# Tuning a nanobody against a putative VirB7 lipoprotein

The target is the type IV secretion system putative lipoprotein VirB7, from the Bacteroidota/Chlorobiota group.

Target sequence: MKRIIPAIFLMLLLTGCSRDLKAVYSNENGSPVKQGGAKPFTFEVYSELEIVKIRTYHWNDGKGSPAGDIILVGADGKERRRWNAEAKTGRNGVASAIWEAETGIILKPGRYSVKTSDDRTWSYNEASLGAGFTSIYTQK

Starting nanobody, numbered sequentially along the chain: QVQLVESGGALVQPGGSLRLSCAASGFTVRLEAMRWYRQAPGKEREWVAGMTPLDGYTSYEDSVKGRFTISRDDARNTVYLQMNSLKPEDTAVYYCNVDILGLYWGQGTQVTVSS

In silico complex, binder last:
Amino acid sequence: MKRIIPAIFLMLLLTGCSRDLKAVYSNENGSPVKQGGAKPFTFEVYSELEIVKIRTYHWNDGKGSPAGDIILVGADGKERRRWNAEAKTGRNGVASAIWEAETGIILKPGRYSVKTSDDRTWSYNEASLGAGFTSIYTQK
Amino acid sequence: QVQLVESGGALVQPGGSLRLSCAASGFTVRLEAMRWYRQAPGKEREWVAGMTPLDGYTSYEDSVKGRFTISRDDARNTVYLQMNSLKPEDTAVYYCNVDILGLYWGQGTQVTVSS
Repeated sequence: MKRIIPAIFLMLLLTGCSRDLKAVYSNENGSPVKQGGAKPFTFEVYSELEIVKIRTYHWNDGKGSPAGDIILVGADGKERRRWNAEAKTGRNGVASAIWEAETGIILKPGRYSVKTSDDRTWSYNEASLGAGFTSIYTQK
Repeated sequence: QVQLVESGGALVQPGGSLRLSCAASGFTVRLEAMRWYRQAPGKEREWVAGMTPLDGYTSYEDSVKGRFTISRDDARNTVYLQMNSLKPEDTAVYYCNVDILGLYWGQGTQVTVSS
């Protein structure tokens, strides 16, 4: 049985960028999650910021959720960008429990919200203050 | 430079009250989700209470509901935790928290509930 990591490891060394992601906003936590009505995840940008990935969590009582869209909304309530997310397997092997978008955009200072096309399956809890579990990454 | 400075921790008797303060600088508390956490000896840090930006919706961990109240003073850029009906199991270091390009924590303030 052979491990198949050499090419992936080499690519990370050559590109550097995928290995160096930093979560700059995240409301994920270890408390039990709920579904059925997550609120948007709102955050403030204080200086120009490039974001390269947004991840949302959709455990949905162990069923996952087929990937839909991840949507970035400005302070005026208008959609800035929409991405078709890629589904990923969650920590406990739950298929499609994670949605990810490669964003590659620069945000100006201001308030933003992340929404998903399926807030019914978007995980949240009281520690996330009712907002869906979201992680936003920059390169570094 | 984001900074959080907690204060107000003390030794109190069971049934007593304390108000913790979290003085913030480098950002506007009204615009951020603000949270209190606590860590008892030998345990993991656990979430206690939080407040949403702007509209100030509050949420609490089950064991403190009805006893603890999070609030903020926008003019002083300060968040509070009013703790009433304190119990020995509330003994912990209490931390204020914000997430702005990464998690920031204060130094913590010790609350000890003991006879």

No experimental affinity data stand behind what follows; the structures and binding outcomes are all predictions.

## CDR1 and CDR3 around the target's Y46 and V24

Is L31→D, at a CDR1 leucine that only grazes the target's E44, Y46 and R111, a gain-of-affinity mutation? No, predicted affinity falls sharply. The variant has no reliable docked arrangement, so its contacts are unknown. One possibility is that the new carboxylate sits too close to the negative charge of the target's E44.

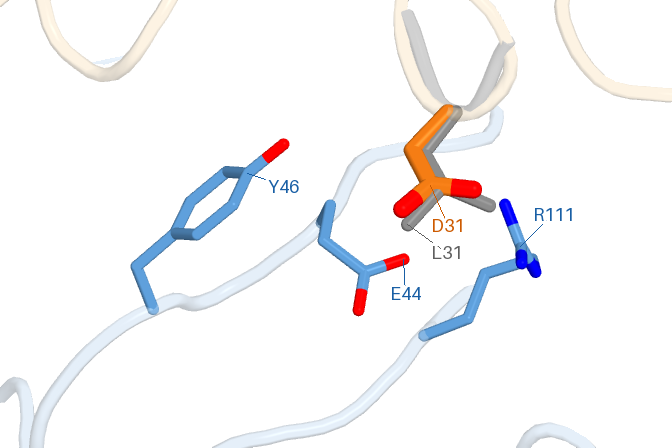
L31→D overlaid on the baseline pose near target E44, Y46 and R111, with the old side chain in gray, the new one in orange and target residues in blue. Here and below, any dashes link polar atoms that lie close in one sampled model; the text goes by what most predictions agree on, which may be fewer bonds.

The nanobody's L101, in CDR3, packs against the target's V24 and Y25 and makes a backbone-to-backbone hydrogen bond with V24. Which way does L101→R shift affinity? Neither way; predicted affinity is about the same, and leucine stays. Arginine keeps those contacts, adds packing on the target's L49 and hydrogen-bonds to its S47, including the backbone. The gains may be offset by the cost of ordering a long, charged side chain.

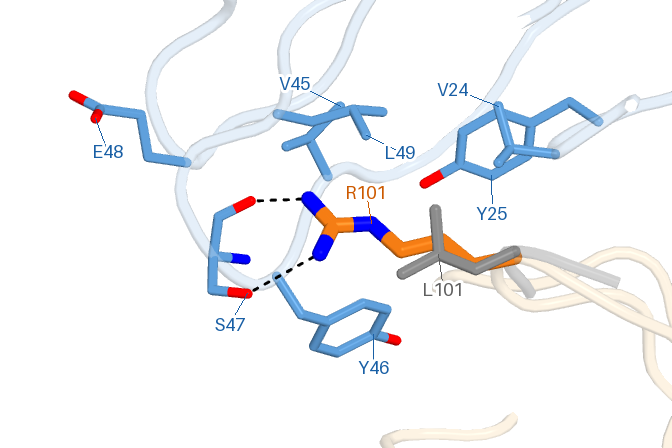
L101→R with target V24, Y25, S47 and L49.

If the binder carried I100→H, replacing the CDR3 isoleucine that rests on the target's Y46, would binding get stronger? No, it is predicted to weaken. Histidine still packs on Y46, so no lost contact explains the drop. Its flat, polar ring may simply be a poorer partner for the tyrosine than a branched hydrocarbon.

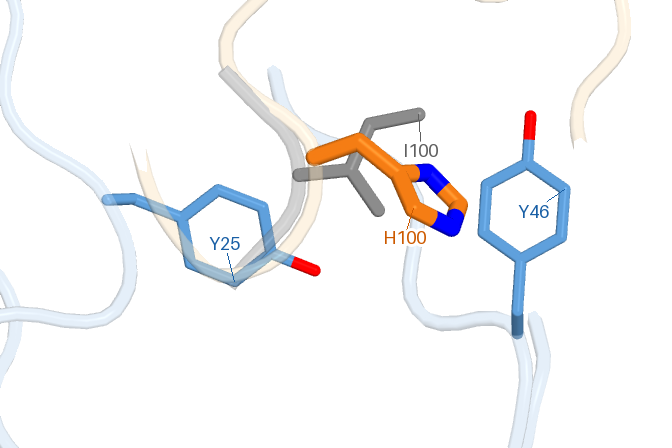
I100→H with target Y25 and Y46.

## CDR1 and CDR2 facing the target's L129, Y46 and R111

In CDR2, the nanobody's T52 packs against the target's L129. Does T52→I gain affinity? No, it reduces predicted affinity, and the model cannot place the variant with confidence. A more hydrophobic residue looks attractive beside a leucine, but isoleucine is also larger than threonine, and there may be no room for it.

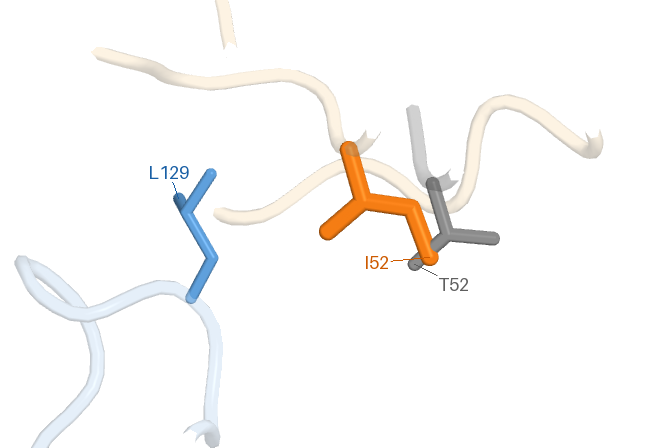
T52→I with target L129.

The nanobody's R35, in CDR1, also packs on the target's L129 and hydrogen-bonds to the backbone of its A127. In which direction does R35→S move affinity? Downward, by prediction. Serine makes no lasting contact with the target, and the nanobody's S59 also loses a hydrogen bond to the target's E126. The side chain is probably too short to reach this loop.

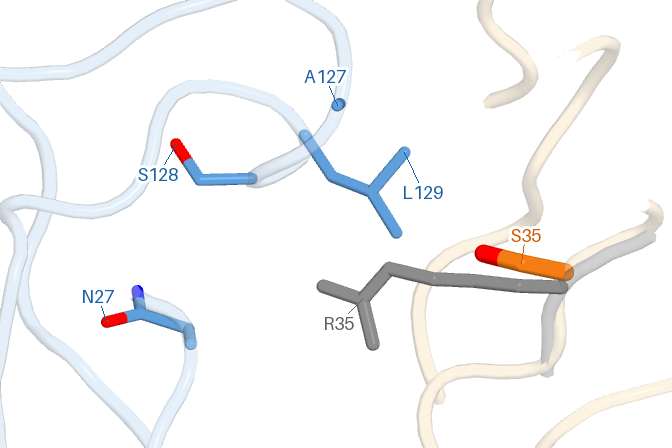
R35→S with target A127, S128 and L129.

Would binding strengthen with E32→Q, at the CDR1 glutamate that both packs on and hydrogen-bonds to the target's Y46? No, it is predicted to weaken greatly, and no dependable binding mode emerges. Glutamine has nearly the same shape, which suggests that the charge matters. A carboxylate is a stronger acceptor for a tyrosine hydroxyl than an amide is.

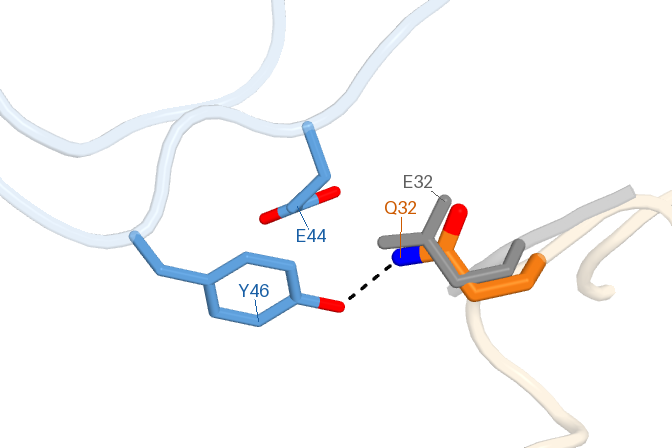
E32→Q with target E44 and Y46.

The nanobody's G50, in CDR2, only brushes the target's L129. Is G50→L an affinity-raising mutation? No, computed affinity drops steeply, and the variant finds no convincing fit. Light contact need not mean spare room: the absence of a side chain here may be what lets the target's loop come close.

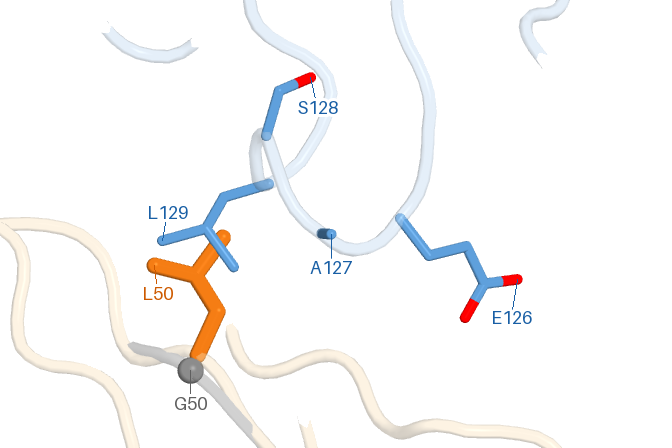
G50→L overlaid on the baseline pose, with target E126, A127, S128 and L129.

Which way does affinity go with R35→Y, replacing the nanobody arginine that engages the target's L129 and the backbone of its A127? Upward; predicted affinity rises, and this variant becomes the baseline. Tyrosine gives up the hydrogen bond but keeps the packing on L129. Read alongside the serine variant, this suggests that the position mainly needs to cover the leucine, which a rigid ring may do better than a flexible, charged chain.

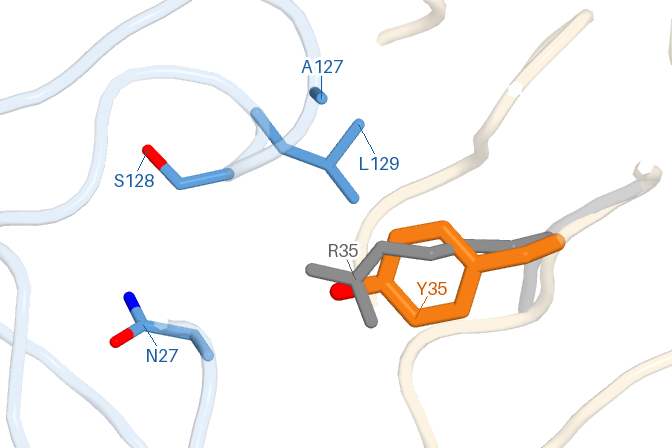
R35→Y with target A127, S128 and L129.

The nanobody's P53, in CDR2, lies against the target's R111. If the binder carried P53→S, would it bind more strongly? No, modelled binding stays about the same, and proline is kept. Serine exchanges the packing for a hydrogen bond to R111, apparently an even trade.

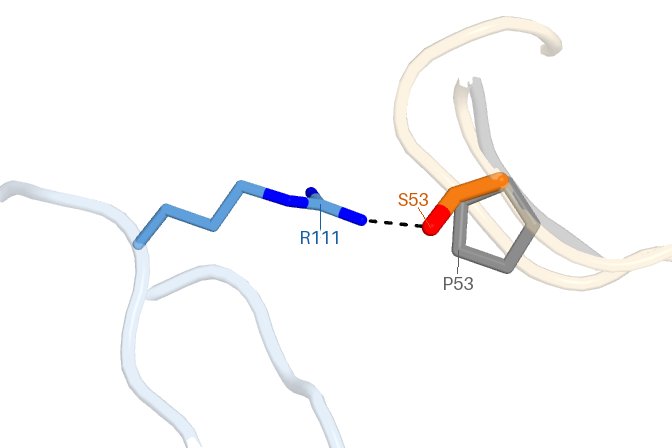
P53→S with target R111.

With Y35 in place, the nanobody's E32 still packs on and hydrogen-bonds to the target's Y46. Does E32→Q gain affinity in this setting? No, predicted affinity again falls sharply, with no trustworthy placement on the target. The same result on two baselines strengthens the inference that this contact needs a carboxylate.

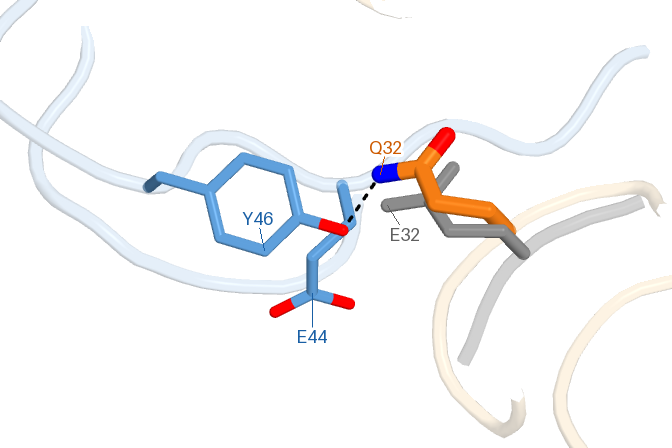
E32→Q in the Y35 nanobody, with target E44 and Y46.

## CDR3 along the target's V24 strand

In which direction does L101→F shift affinity, given that the nanobody's leucine packs on the target's V24 and Y25 and pairs with the V24 backbone? Downward; affinity is expected to drop. Phenylalanine keeps both interactions with V24 and reaches the target's L49, but it leaves Y25, which the nanobody's D99 now touches. Farther away, the nanobody's S59 loses its hydrogen bond to the backbone of the target's E126. The stiff ring may nudge the whole binder, whereas leucine and arginine can adapt to the surface.

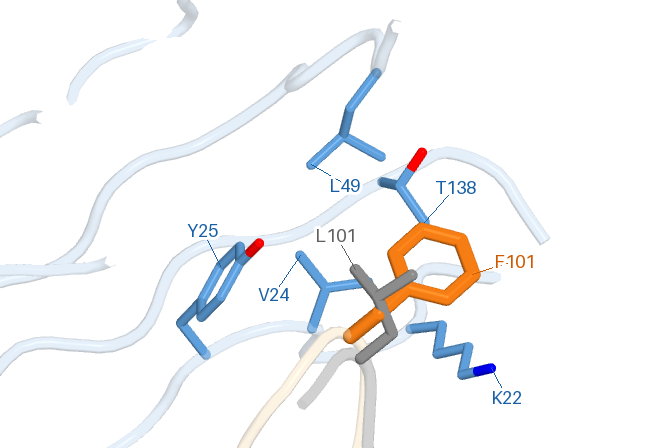
L101→F with target V24, Y25 and L49.

## The target's E126 to G130 loop and the V24 strand

Would Y35→D, replacing the nanobody ring that covers the target's L129, make binding stronger? No, it is predicted to become far weaker, and the complex cannot be modelled reliably. Aspartate is short like serine and also sets a negative charge beside a hydrophobic residue, which probably explains the severe loss.

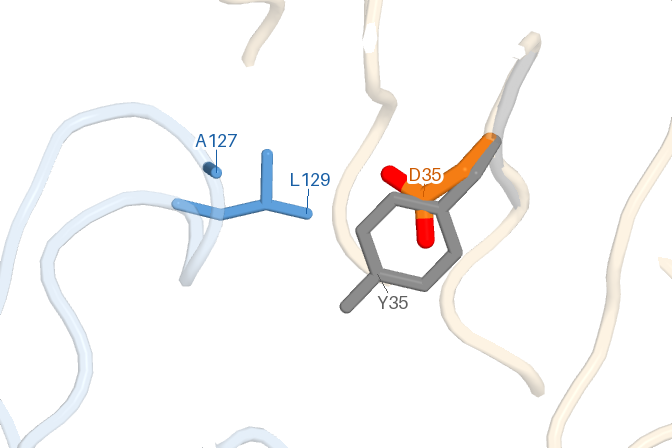
Y35→D overlaid on the baseline pose, with target A127 and L129.

The nanobody's S59, in CDR2, hydrogen-bonds to the backbone of the target's E126. Is S59→Y a gain-of-affinity mutation? Yes, predicted affinity improves greatly, and the variant, carrying both Y35 and Y59, becomes the baseline. The ring packs against the target's E126, L129 and G130, and the residue hydrogen-bonds to the target's K39 and the backbone of L129. Tyrosine seems to suit this spot because it offers both a broad face for the loop and a polar tip.

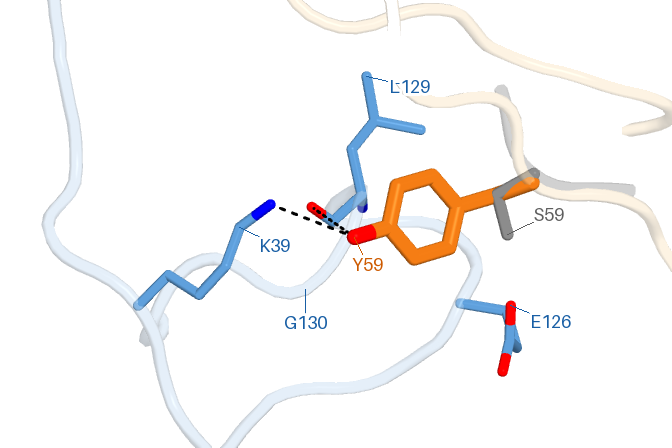
S59→Y with target K39, E126, L129 and G130.

Which way does Y59→W take affinity, replacing the nanobody tyrosine that lies on the target's E126, L129 and G130 and bonds to its K39? Steeply downward, according to the prediction, with no well-defined complex. Being aromatic is evidently not enough. Tryptophan lacks the hydroxyl, and its wider ring system may not fit against the loop.

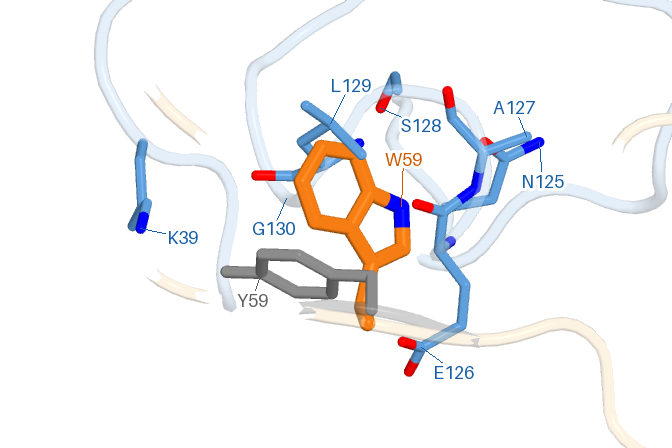
Y59→W overlaid on the baseline pose, with target K39, E126, L129 and G130.

The nanobody's G102, in CDR3, makes only glancing contact with the target's V24. If the binder carried G102→E, would binding get stronger? Yes, it is predicted to strengthen, and E102 joins Y35 and Y59 in the baseline. Glutamate also just skims V24, so the contacts do not explain the gain. Attraction to the target's nearby K22 or a less flexible CDR3 could contribute, but both are conjecture.

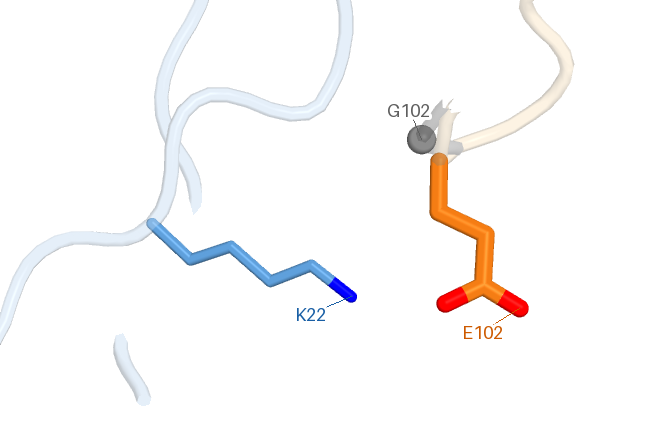
G102→E with target K22.

Does T52→L, at the CDR2 threonine that packs on the target's L129, raise affinity? No, it cuts predicted affinity sharply, and the variant's position on the target is uncertain. Both isoleucine and leucine have now fared worse than threonine, pointing to a tight space or a role for its hydroxyl.

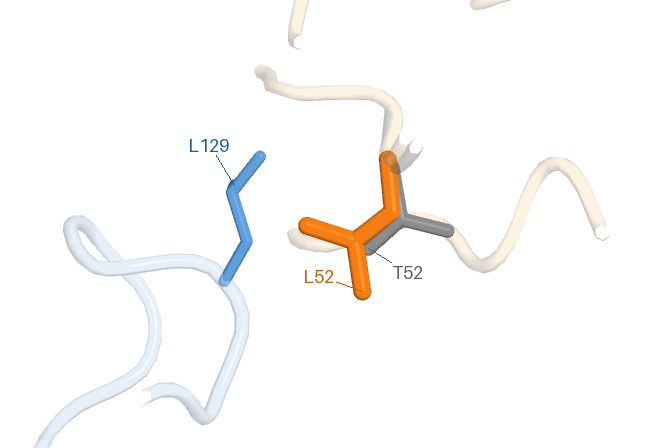
T52→L overlaid on the baseline pose, with target L129.

Where does affinity move with Y59→S, which removes the nanobody ring spanning the target's K39, E126, L129 and G130? Downward, by a large predicted margin. Serine hydrogen-bonds to the target's E126, including its backbone, and touches L129. However, it loses the bonds to K39 and the L129 backbone, along with the packing on E126 and G130. The reversal supports the idea that tyrosine's reach still matters with E102 present.

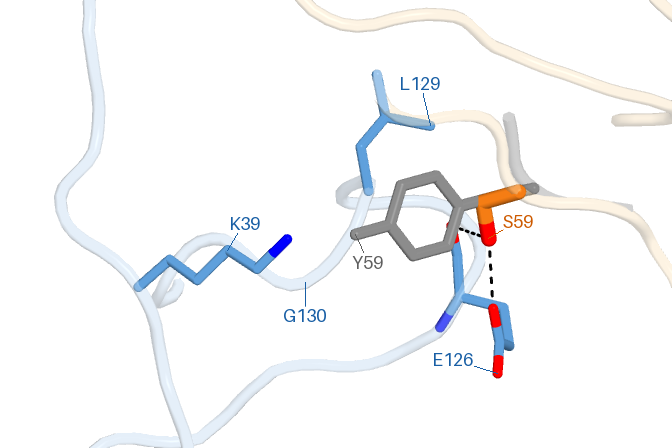
Y59→S with target K39, E126, L129 and G130.

## What this target wants from a binder

The best design carries R35→Y, S59→Y and G102→E. It is predicted to bind far better than the starting nanobody, and its interface is modelled with confidence.

Final sequence: QVQLVESGGALVQPGGSLRLSCAASGFTVRLEAMYWYRQAPGKEREWVAGMTPLDGYTYYEDSVKGRFTISRDDARNTVYLQMNSLKPEDTAVYYCNVDILELYWGQGTQVTVSS

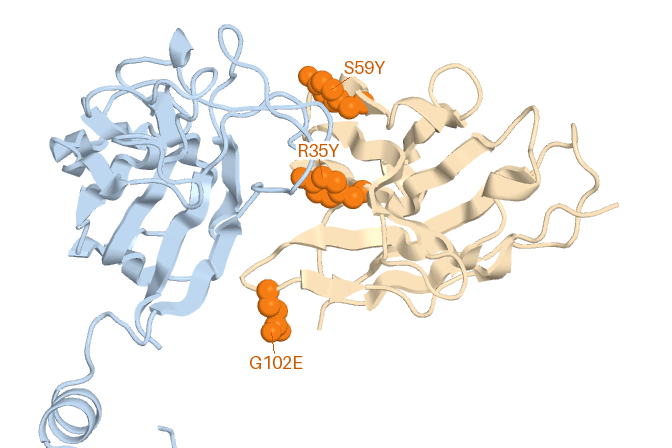
The whole final complex, with the target in pale blue, the nanobody in pale orange and the side chains that differ from the start as orange spheres.

The predictions favor surrounding the target's L129 with well-fitted side chains. On the nanobody, that means tyrosine at 35 to cover the leucine and tyrosine at 59 to lie along the loop and reach the target's K39, with small residues kept at G50 and T52. The untested framework residue W47 packs on the target's E126 and A127.

At the target's Y46, the predictions favor a glutamate at nanobody position 32 and a hydrophobic isoleucine at 100. Along the target's V24 strand, nanobody position 101 supplies a backbone hydrogen bond and accepts leucine or arginine, while glutamate is preferred to glycine at 102 for reasons that remain unclear. The nanobody's D99 bonds to the backbone of the target's S26, and its L54 packs on the target's R111, though neither was varied. Beside R111, nanobody position 53 accepts proline or serine.

The nanobody changes that the predictions disfavor are aspartate at 31, loss of the charge at 32, short polar residues at 35, larger aliphatic residues at 50 or 52, serine or tryptophan at 59, histidine at 100 and phenylalanine at 101.